# An antibody Fv against an AsnC/Lrp ligand-binding domain

A surface of helix, strand and loop poses a mixed chemical problem. Small hydrophobic side chains lie among acids, amides and a lysine, and a binder must compensate the polar groups it removes from water. Here such a surface belongs to the target, a transcription regulator AsnC/Lrp ligand-binding domain-containing protein. All structures and outcomes come from computational prediction, and none is measured.

Target sequence: MAVVGAYVLIQTEVGRAAVAAATIAEIAGVASSEEVSGPYDVIVRVDAADVSQLTDEVVPQIQKVDGITRTLTCPIVSVPR

Starting Fv: VH: QVQLQESGPGLVKPSETLSLTCTVSGFSLDIPAVHWVRQAPGKGLEWLGVIFLYGRTSYNTPFTSRLTISVDTSKNQFSLKLSSVTAADTAVYYCARSGDKGFDHWGQGTLVTVSS VL: EIVLTQSPDFQSVTPKEKVTITCRASQSVGNKLHWYQQKPDQSPKLLIKHASESLSGIPSRFSGSGSGTDFTLTINSLEAEDAATYYCQQWFSYPLTFGQGTKLEIK

In silico complex, binder last:
Amino acid sequence: MAVVGAYVLIQTEVGRAAVAAATIAEIAGVASSEEVSGPYDVIVRVDAADVSQLTDEVVPQIQKVDGITRTLTCPIVSVPR
Amino acid sequence: QVQLQESGPGLVKPSETLSLTCTVSGFSLDIPAVHWVRQAPGKGLEWLGVIFLYGRTSYNTPFTSRLTISVDTSKNQFSLKLSSVTAADTAVYYCARSGDKGFDHWGQGTLVTVSS
Amino acid sequence: EIVLTQSPDFQSVTPKEKVTITCRASQSVGNKLHWYQQKPDQSPKLLIKHASESLSGIPSRFSGSGSGTDFTLTINSLEAEDAATYYCQQWFSYPLTFGQGTKLEIK
């Protein structure tokens, strides 16, 4: 059974990064959720059983978190085991 | 200091709707998610569903047509409604939360018996 | 749906023995596997999260190991208070699922 992964780069409304990161961290399929500095406010690592679960279940749950203004999903080309 | 407490009627008639409330107290206005888990007498734990701070839900497959989980953020109250109950829905119902996956806070549980 | 299968279902053990409980997942869950202890008439209590992460307030005799599909909870030098049912639980994908439980009794 294959595992696929992605990073999701997130911009939030001013002052919302901490709450957004904490909420995202509780979503199944999210391996980590960290506040960062730079052009994005939160970097999220996601894992899923396949591309369909990643794109149709995990990422949409992240995108619906309140306070998020933009997301950029960066699928991982190869995931070492 | 976060505390969760379930409340609701302990007896529900078959075919009616089971309705429970989880009240969250202590320090934590930003609870990311609240889950409901049940345990039939003498049986294992069964995850029912989750509601996130933003109001989205995910339900365990057998319950998608009968279960509604909702939140009243002004009162830090989370509700569970399970329609069309049968004796198989007799269980202790828990609400639970976590801060980084893993249920580290549970309510005391409330027994709901489905009986005519 | 990810099925978690625990072994054994039941074990009667002598105090001070080492106890090993296993949990096997039907597909990889990475390290998103947690262990709970439930004593009679009590709520479950989180013992180990992320397969092996120790928690404040949990005795050091409890440890966890494994990743992917095969996980182990170990209780070194079992004490009488450890009589309980133990559950593994995955947080990799919805629906969240628990193992069927392992009941430990102390002789």

Numbering is sequential along each chain and follows no antibody scheme. Binder residues are labelled heavy or light. Each round is compared with the reference, the best design so far.

## 1. Heavy S28

The substitution is S to F at heavy position 28, a CDR-H1 residue with no persistent target contact. It is predicted to be neutral, and the reference is unchanged. Phenylalanine finds no stable partner either, probably because it lies outside the interface.

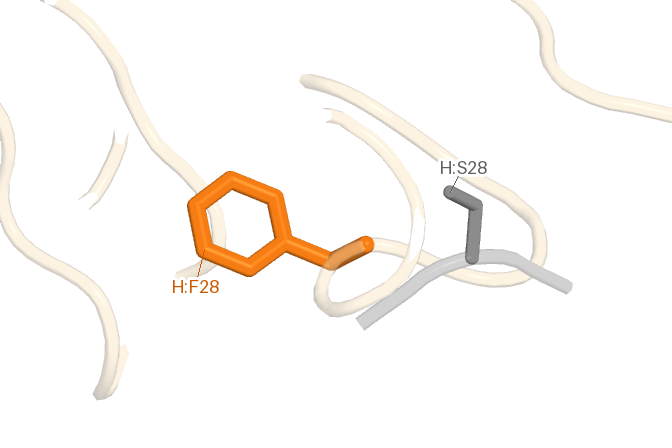
S to F at heavy position 28, with the old side chain gray and the new one orange; target residues, blue in close-ups, are too distant to appear. In every panel, a dashed line is a polar contact in that particular model; the text counts only contacts that most of the models share.

## 2. Heavy P32 and K101

This round pairs P to F at heavy position 32 with K to F at heavy position 101. The CDR-H1 proline rests against target T23 and E26. The CDR-H3 lysine hydrogen-bonds to the backbone of target A25, I27 and V30, and meets E26 through packing and a backbone hydrogen bond.

The pair is predicted to be strongly deleterious and is dropped. The variant cannot be placed reliably on the target. Phenylalanine cannot replace lysine's side-chain hydrogen bonds, a plausible cause, but either substitution could be responsible.

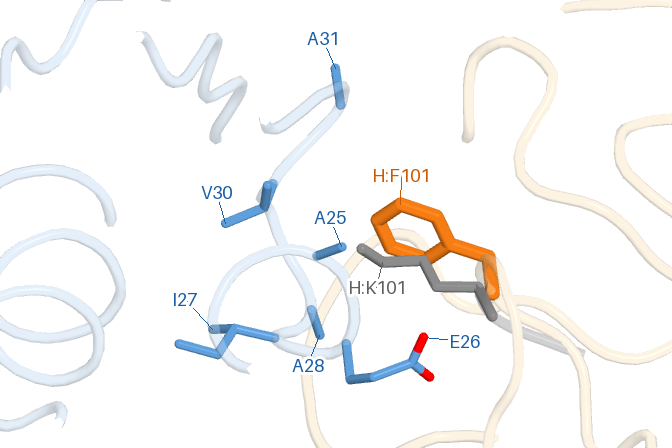
K to F at heavy position 101, superimposed on the reference pose, beside target A25, E26, I27 and V30.

## 3. Heavy R56

In CDR-H2, R to Q at heavy position 56 replaces an arginine lying against target K64, close to its positive charge. The variant is a far better predicted binder and becomes the reference. Glutamine keeps the K64 contact, while heavy F52 gains target T23 and heavy K101 loses its packing against E26. Relief of charge repulsion is the likely benefit.

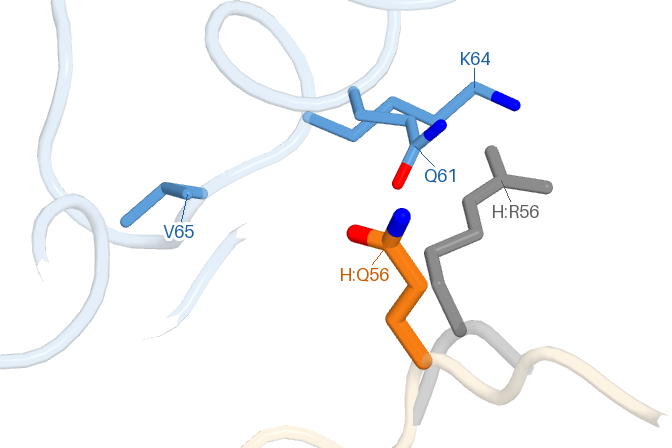
R to Q at heavy position 56, with target Q61, K64 and V65.

## 4. Heavy P32

P to Y at heavy position 32 enlarges a residue that now touches target T23. The calculation disfavors it, so proline stays. Tyrosine only grazes target E26. Heavy D30 and I31 gain contacts with target T23 and A22, respectively, but heavy F52 loses T23 and I27, and heavy Y54 loses D66. The larger ring may shift the fit at the expense of CDR-H2.

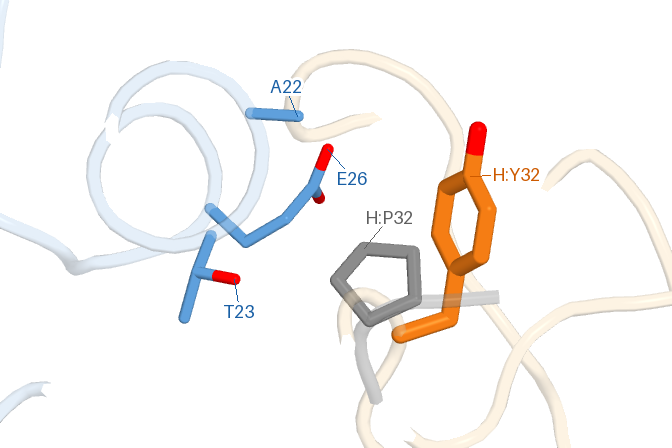
P to Y at heavy position 32, with target A22, T23 and E26.

## 5. Heavy F52

F to K at heavy position 52 replaces a CDR-H2 ring seated against target T23 and I27. It is predicted to destabilize the complex greatly and is discarded. Lysine retains only I27, heavy P32 loses target T23, and heavy Y54 loses T23 and V65. A flexible, charged chain probably suits this largely nonpolar patch less well than a ring.

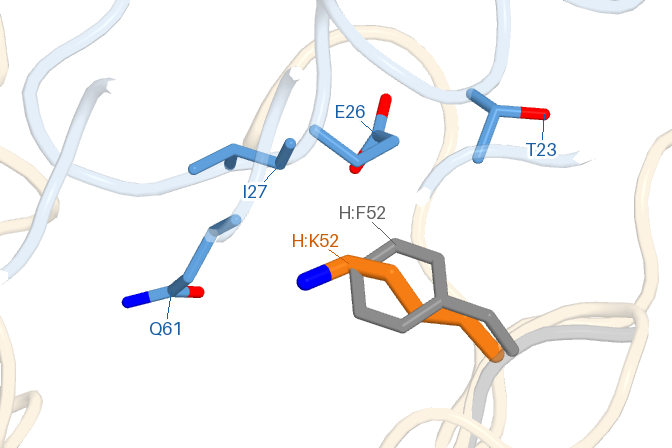
F to K at heavy position 52, with target T23, E26, I27 and Q61.

## 6. Heavy Y54 and Q56

Y to K at heavy position 54 accompanies Q to R at heavy position 56. The CDR-H2 tyrosine covers target T23, K64, V65 and D66, and the glutamine touches K64.

The predicted effect is strongly negative, and neither is kept. Lysine contacts only target D66, while arginine lies against K64. Positive charge near K64 is a likely liability, as in round 3, though losing the ring may also matter.

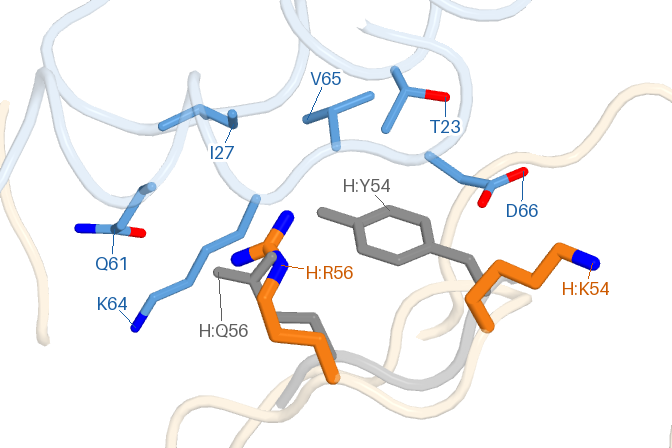
Y to K at heavy position 54 and Q to R at heavy position 56, with target T23, K64, V65 and D66.

## 7. Heavy Y54 and light W91

Y to N at heavy position 54 comes with W to T at light position 91. The tyrosine covers the same patch as before. The CDR-L3 tryptophan touches target A28 and hydrogen-bonds to the E26 backbone.

Together they are predicted to be beneficial, and both enter the reference. Asparagine hydrogen-bonds to the backbone of target K64, threonine merely brushes A28 and G29, and heavy F52 loses T23. The new bond may offset the reduced packing, but neither substitution can be credited alone.

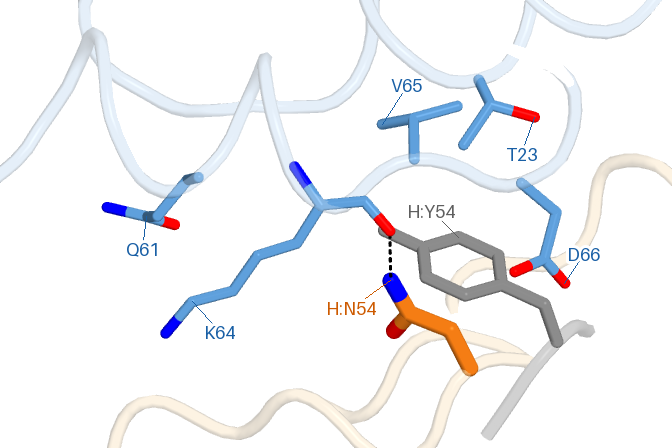
Y to N at heavy position 54, with target T23, K64, V65 and D66.

## 8. Heavy S98 and light F92

The substitutions are S to M at heavy position 98 and F to L at light position 92. The CDR-H3 serine hydrogen-bonds to target E26. The CDR-L3 phenylalanine touches target D47 and shares a backbone-to-backbone hydrogen bond with G29.

This variant is a poorer predicted binder and is set aside. Leucine keeps those contacts and adds target A48, A49 and Q53, while light K32 gains a salt bridge to D47. Methionine, however, scarcely reaches E26. Heavy D100 and K101 lose their backbone hydrogen bonds to that residue, and K101 also loses its bond to target I27. The damage to this network plausibly outweighs the light-chain gains.

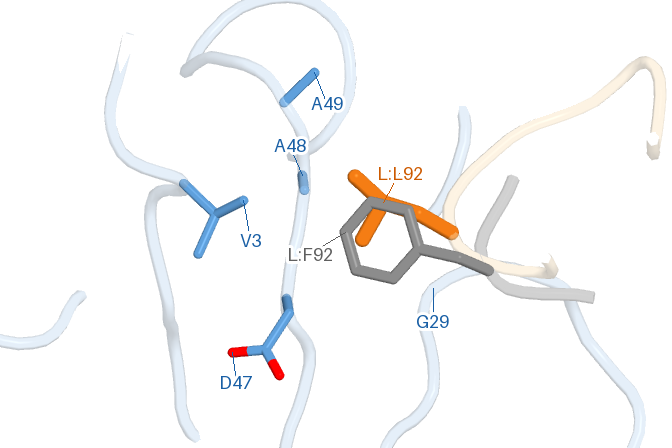
F to L at light position 92, with target G29, D47, A48 and A49.

## 9. Heavy S98 and D100

S to R at heavy position 98 joins D to G at heavy position 100. Both old residues hydrogen-bond to target E26, the aspartate through its backbone. The calculation strongly disfavors the pair, and the reference stands. No dependable binding geometry emerges. Arginine might crowd the site despite its complementary charge, or glycine might loosen CDR-H3.

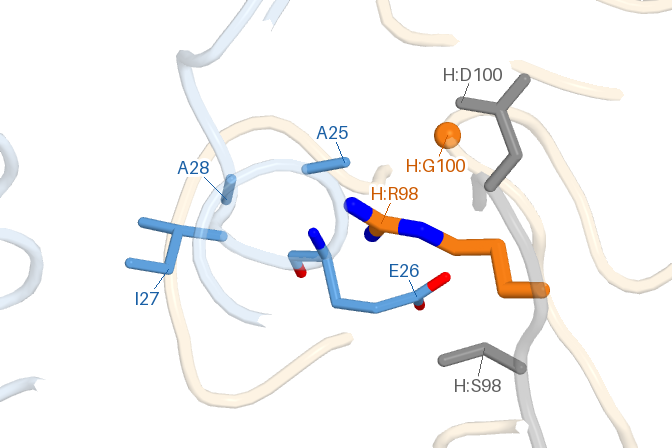
S to R at heavy position 98 and D to G at heavy position 100, with target A25, E26, I27 and A28.

## 10. Heavy G99

G to E at heavy position 99 adds an acid to CDR-H3 where glycine only skims target E26. The predicted effect is positive, and the variant becomes the reference. Glutamate makes the same marginal contact, so the contacts do not explain the gain.

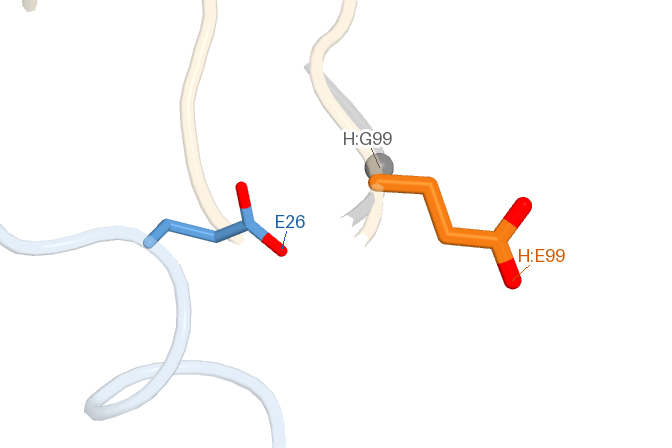
G to E at heavy position 99, with target E26.

## 11. Light Y94

Y to M at light position 94 replaces a CDR-L3 tyrosine that lies against target A28 and hydrogen-bonds to its backbone. The result is a far poorer predicted binder, so tyrosine remains. Methionine preserves the packing but not the bond. That loss probably matters more than the contacts gained by heavy P32 with target A22 and by heavy N54 with D66.

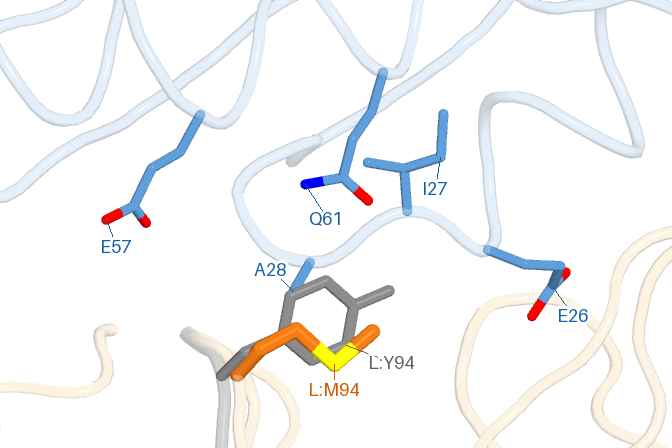
Y to M at light position 94, with target E26, I27 and A28.

## 12. Light G30

G to V at light position 30 alters a CDR-L1 residue with no lasting target contact. The substitution is predicted to be neutral and is not retained. Valine reaches target V3 and light F92 gains A49, but this extra packing apparently adds little.

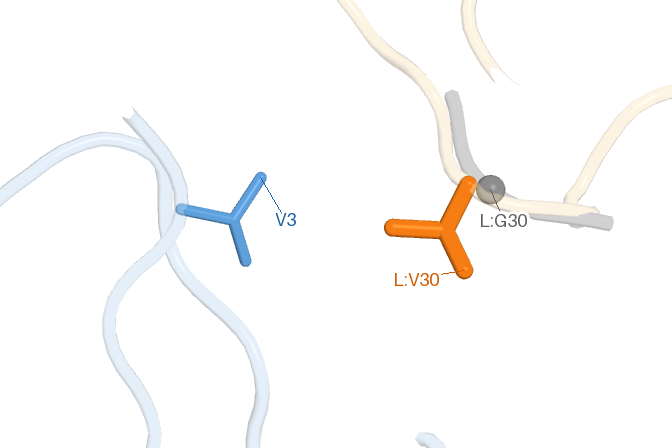
G to V at light position 30, with target V3.

## 13. Heavy K101

K to G at heavy position 101 removes the side chain that touches target E26 and bonds to the backbone of A25, I27 and V30. It is predicted to destabilize the complex, and lysine stays. Only the backbone hydrogen bond to E26 survives. The likely cost is the ammonium group, which can donate to several carbonyls at once.

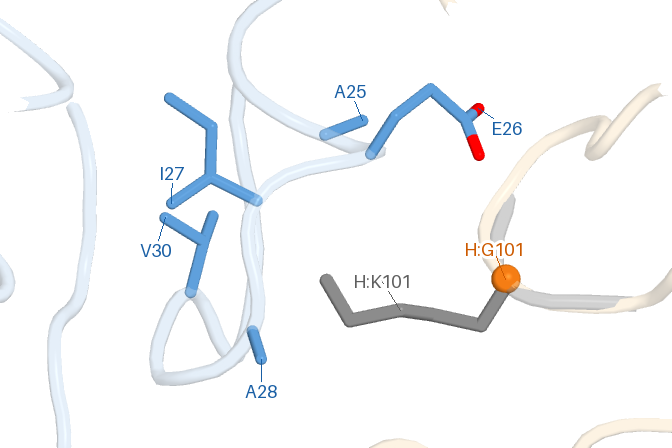
K to G at heavy position 101, with target A25, E26, I27 and V30.

## 14. Heavy L29 and S58

L to E at heavy position 29, in CDR-H1, is combined with S to I at heavy position 58, in CDR-H2. Neither old residue consistently touches the target. The pair is predicted to be deleterious and is not adopted. Glutamate finds no stable partner, isoleucine grazes target Q61, and heavy P32 loses E26. These small changes leave the cause unclear.

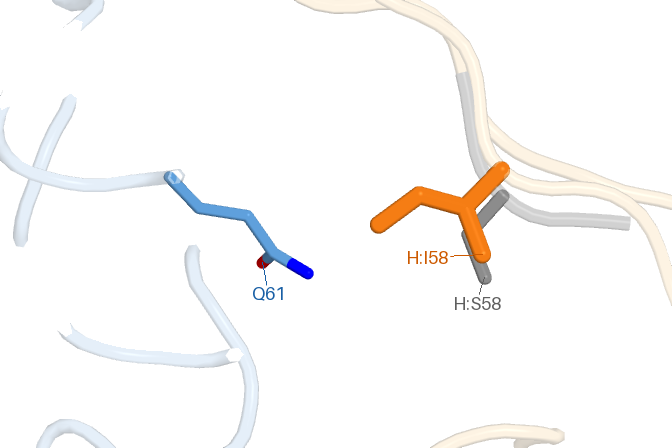
S to I at heavy position 58, with target Q61.

## 15. Light Y94

Y to S at light position 94 shortens the residue that packs against target A28 and bonds to its backbone. It is strongly disfavored by the calculation and is rejected. Serine hardly contacts A28, the bond disappears, and light F92 loses target A48. With round 11, this suggests that the site needs a hydroxyl held at tyrosine's reach.

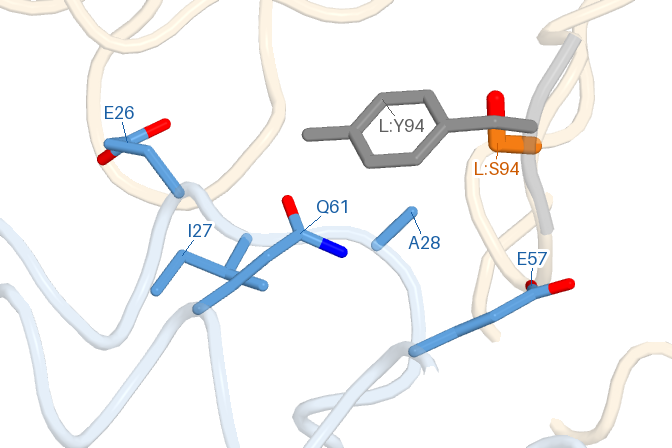
Y to S at light position 94, with target E26, I27 and A28.

## What the target wants

The best design is the reference from round 10, a far better predicted binder than the start, with a confidently modelled interface. It carries Y to N at heavy position 54, R to Q at heavy position 56, G to E at heavy position 99 and W to T at light position 91.

Final Fv: VH: QVQLQESGPGLVKPSETLSLTCTVSGFSLDIPAVHWVRQAPGKGLEWLGVIFLNGQTSYNTPFTSRLTISVDTSKNQFSLKLSSVTAADTAVYYCARSEDKGFDHWGQGTLVTVSS VL: EIVLTQSPDFQSVTPKEKVTITCRASQSVGNKLHWYQQKPDQSPKLLIKHASESLSGIPSRFSGSGSGTDFTLTINSLEAEDAATYYCQQTFSYPLTFGQGTKLEIK

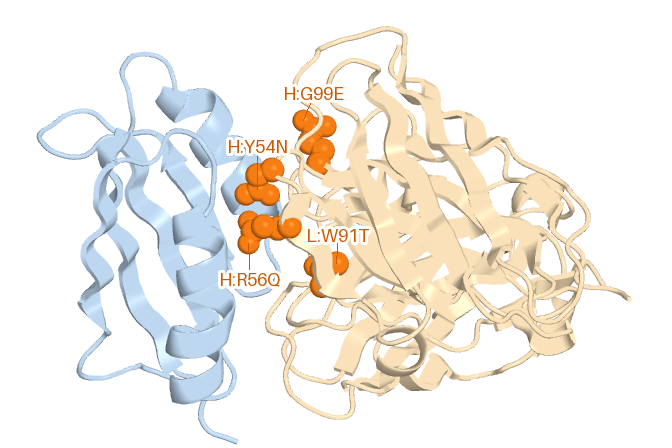
The final complex, with the target pale blue, the binder pale orange and the side chains that differ from the start as orange spheres.

The predictions favor well-placed hydrogen bonds to the target's backbone: lysine at heavy 101 for A25, I27 and V30, and tyrosine at light 94 for A28. Light K32 and F92 extend this pattern to target A31 and G29. A small polar serine at heavy 98 appears to suit target E26, although it is replaced only in paired substitutions. For packing around target T23, E26 and I27, the calculation prefers compact proline at heavy 32 and aromatic phenylalanine at heavy 52.

Near target K64, it favors a neutral amide at heavy 56, which in the final model also bonds to the Q61 backbone. Heavy N54 and light T91 are supported only as a pair, and heavy E99 is favored for no evident reason. The predictions argue against positive charge at heavy 52 or near target K64, against bulk at heavy 32, and against trading the hydrogen bonds around target E26 and A28 for added packing.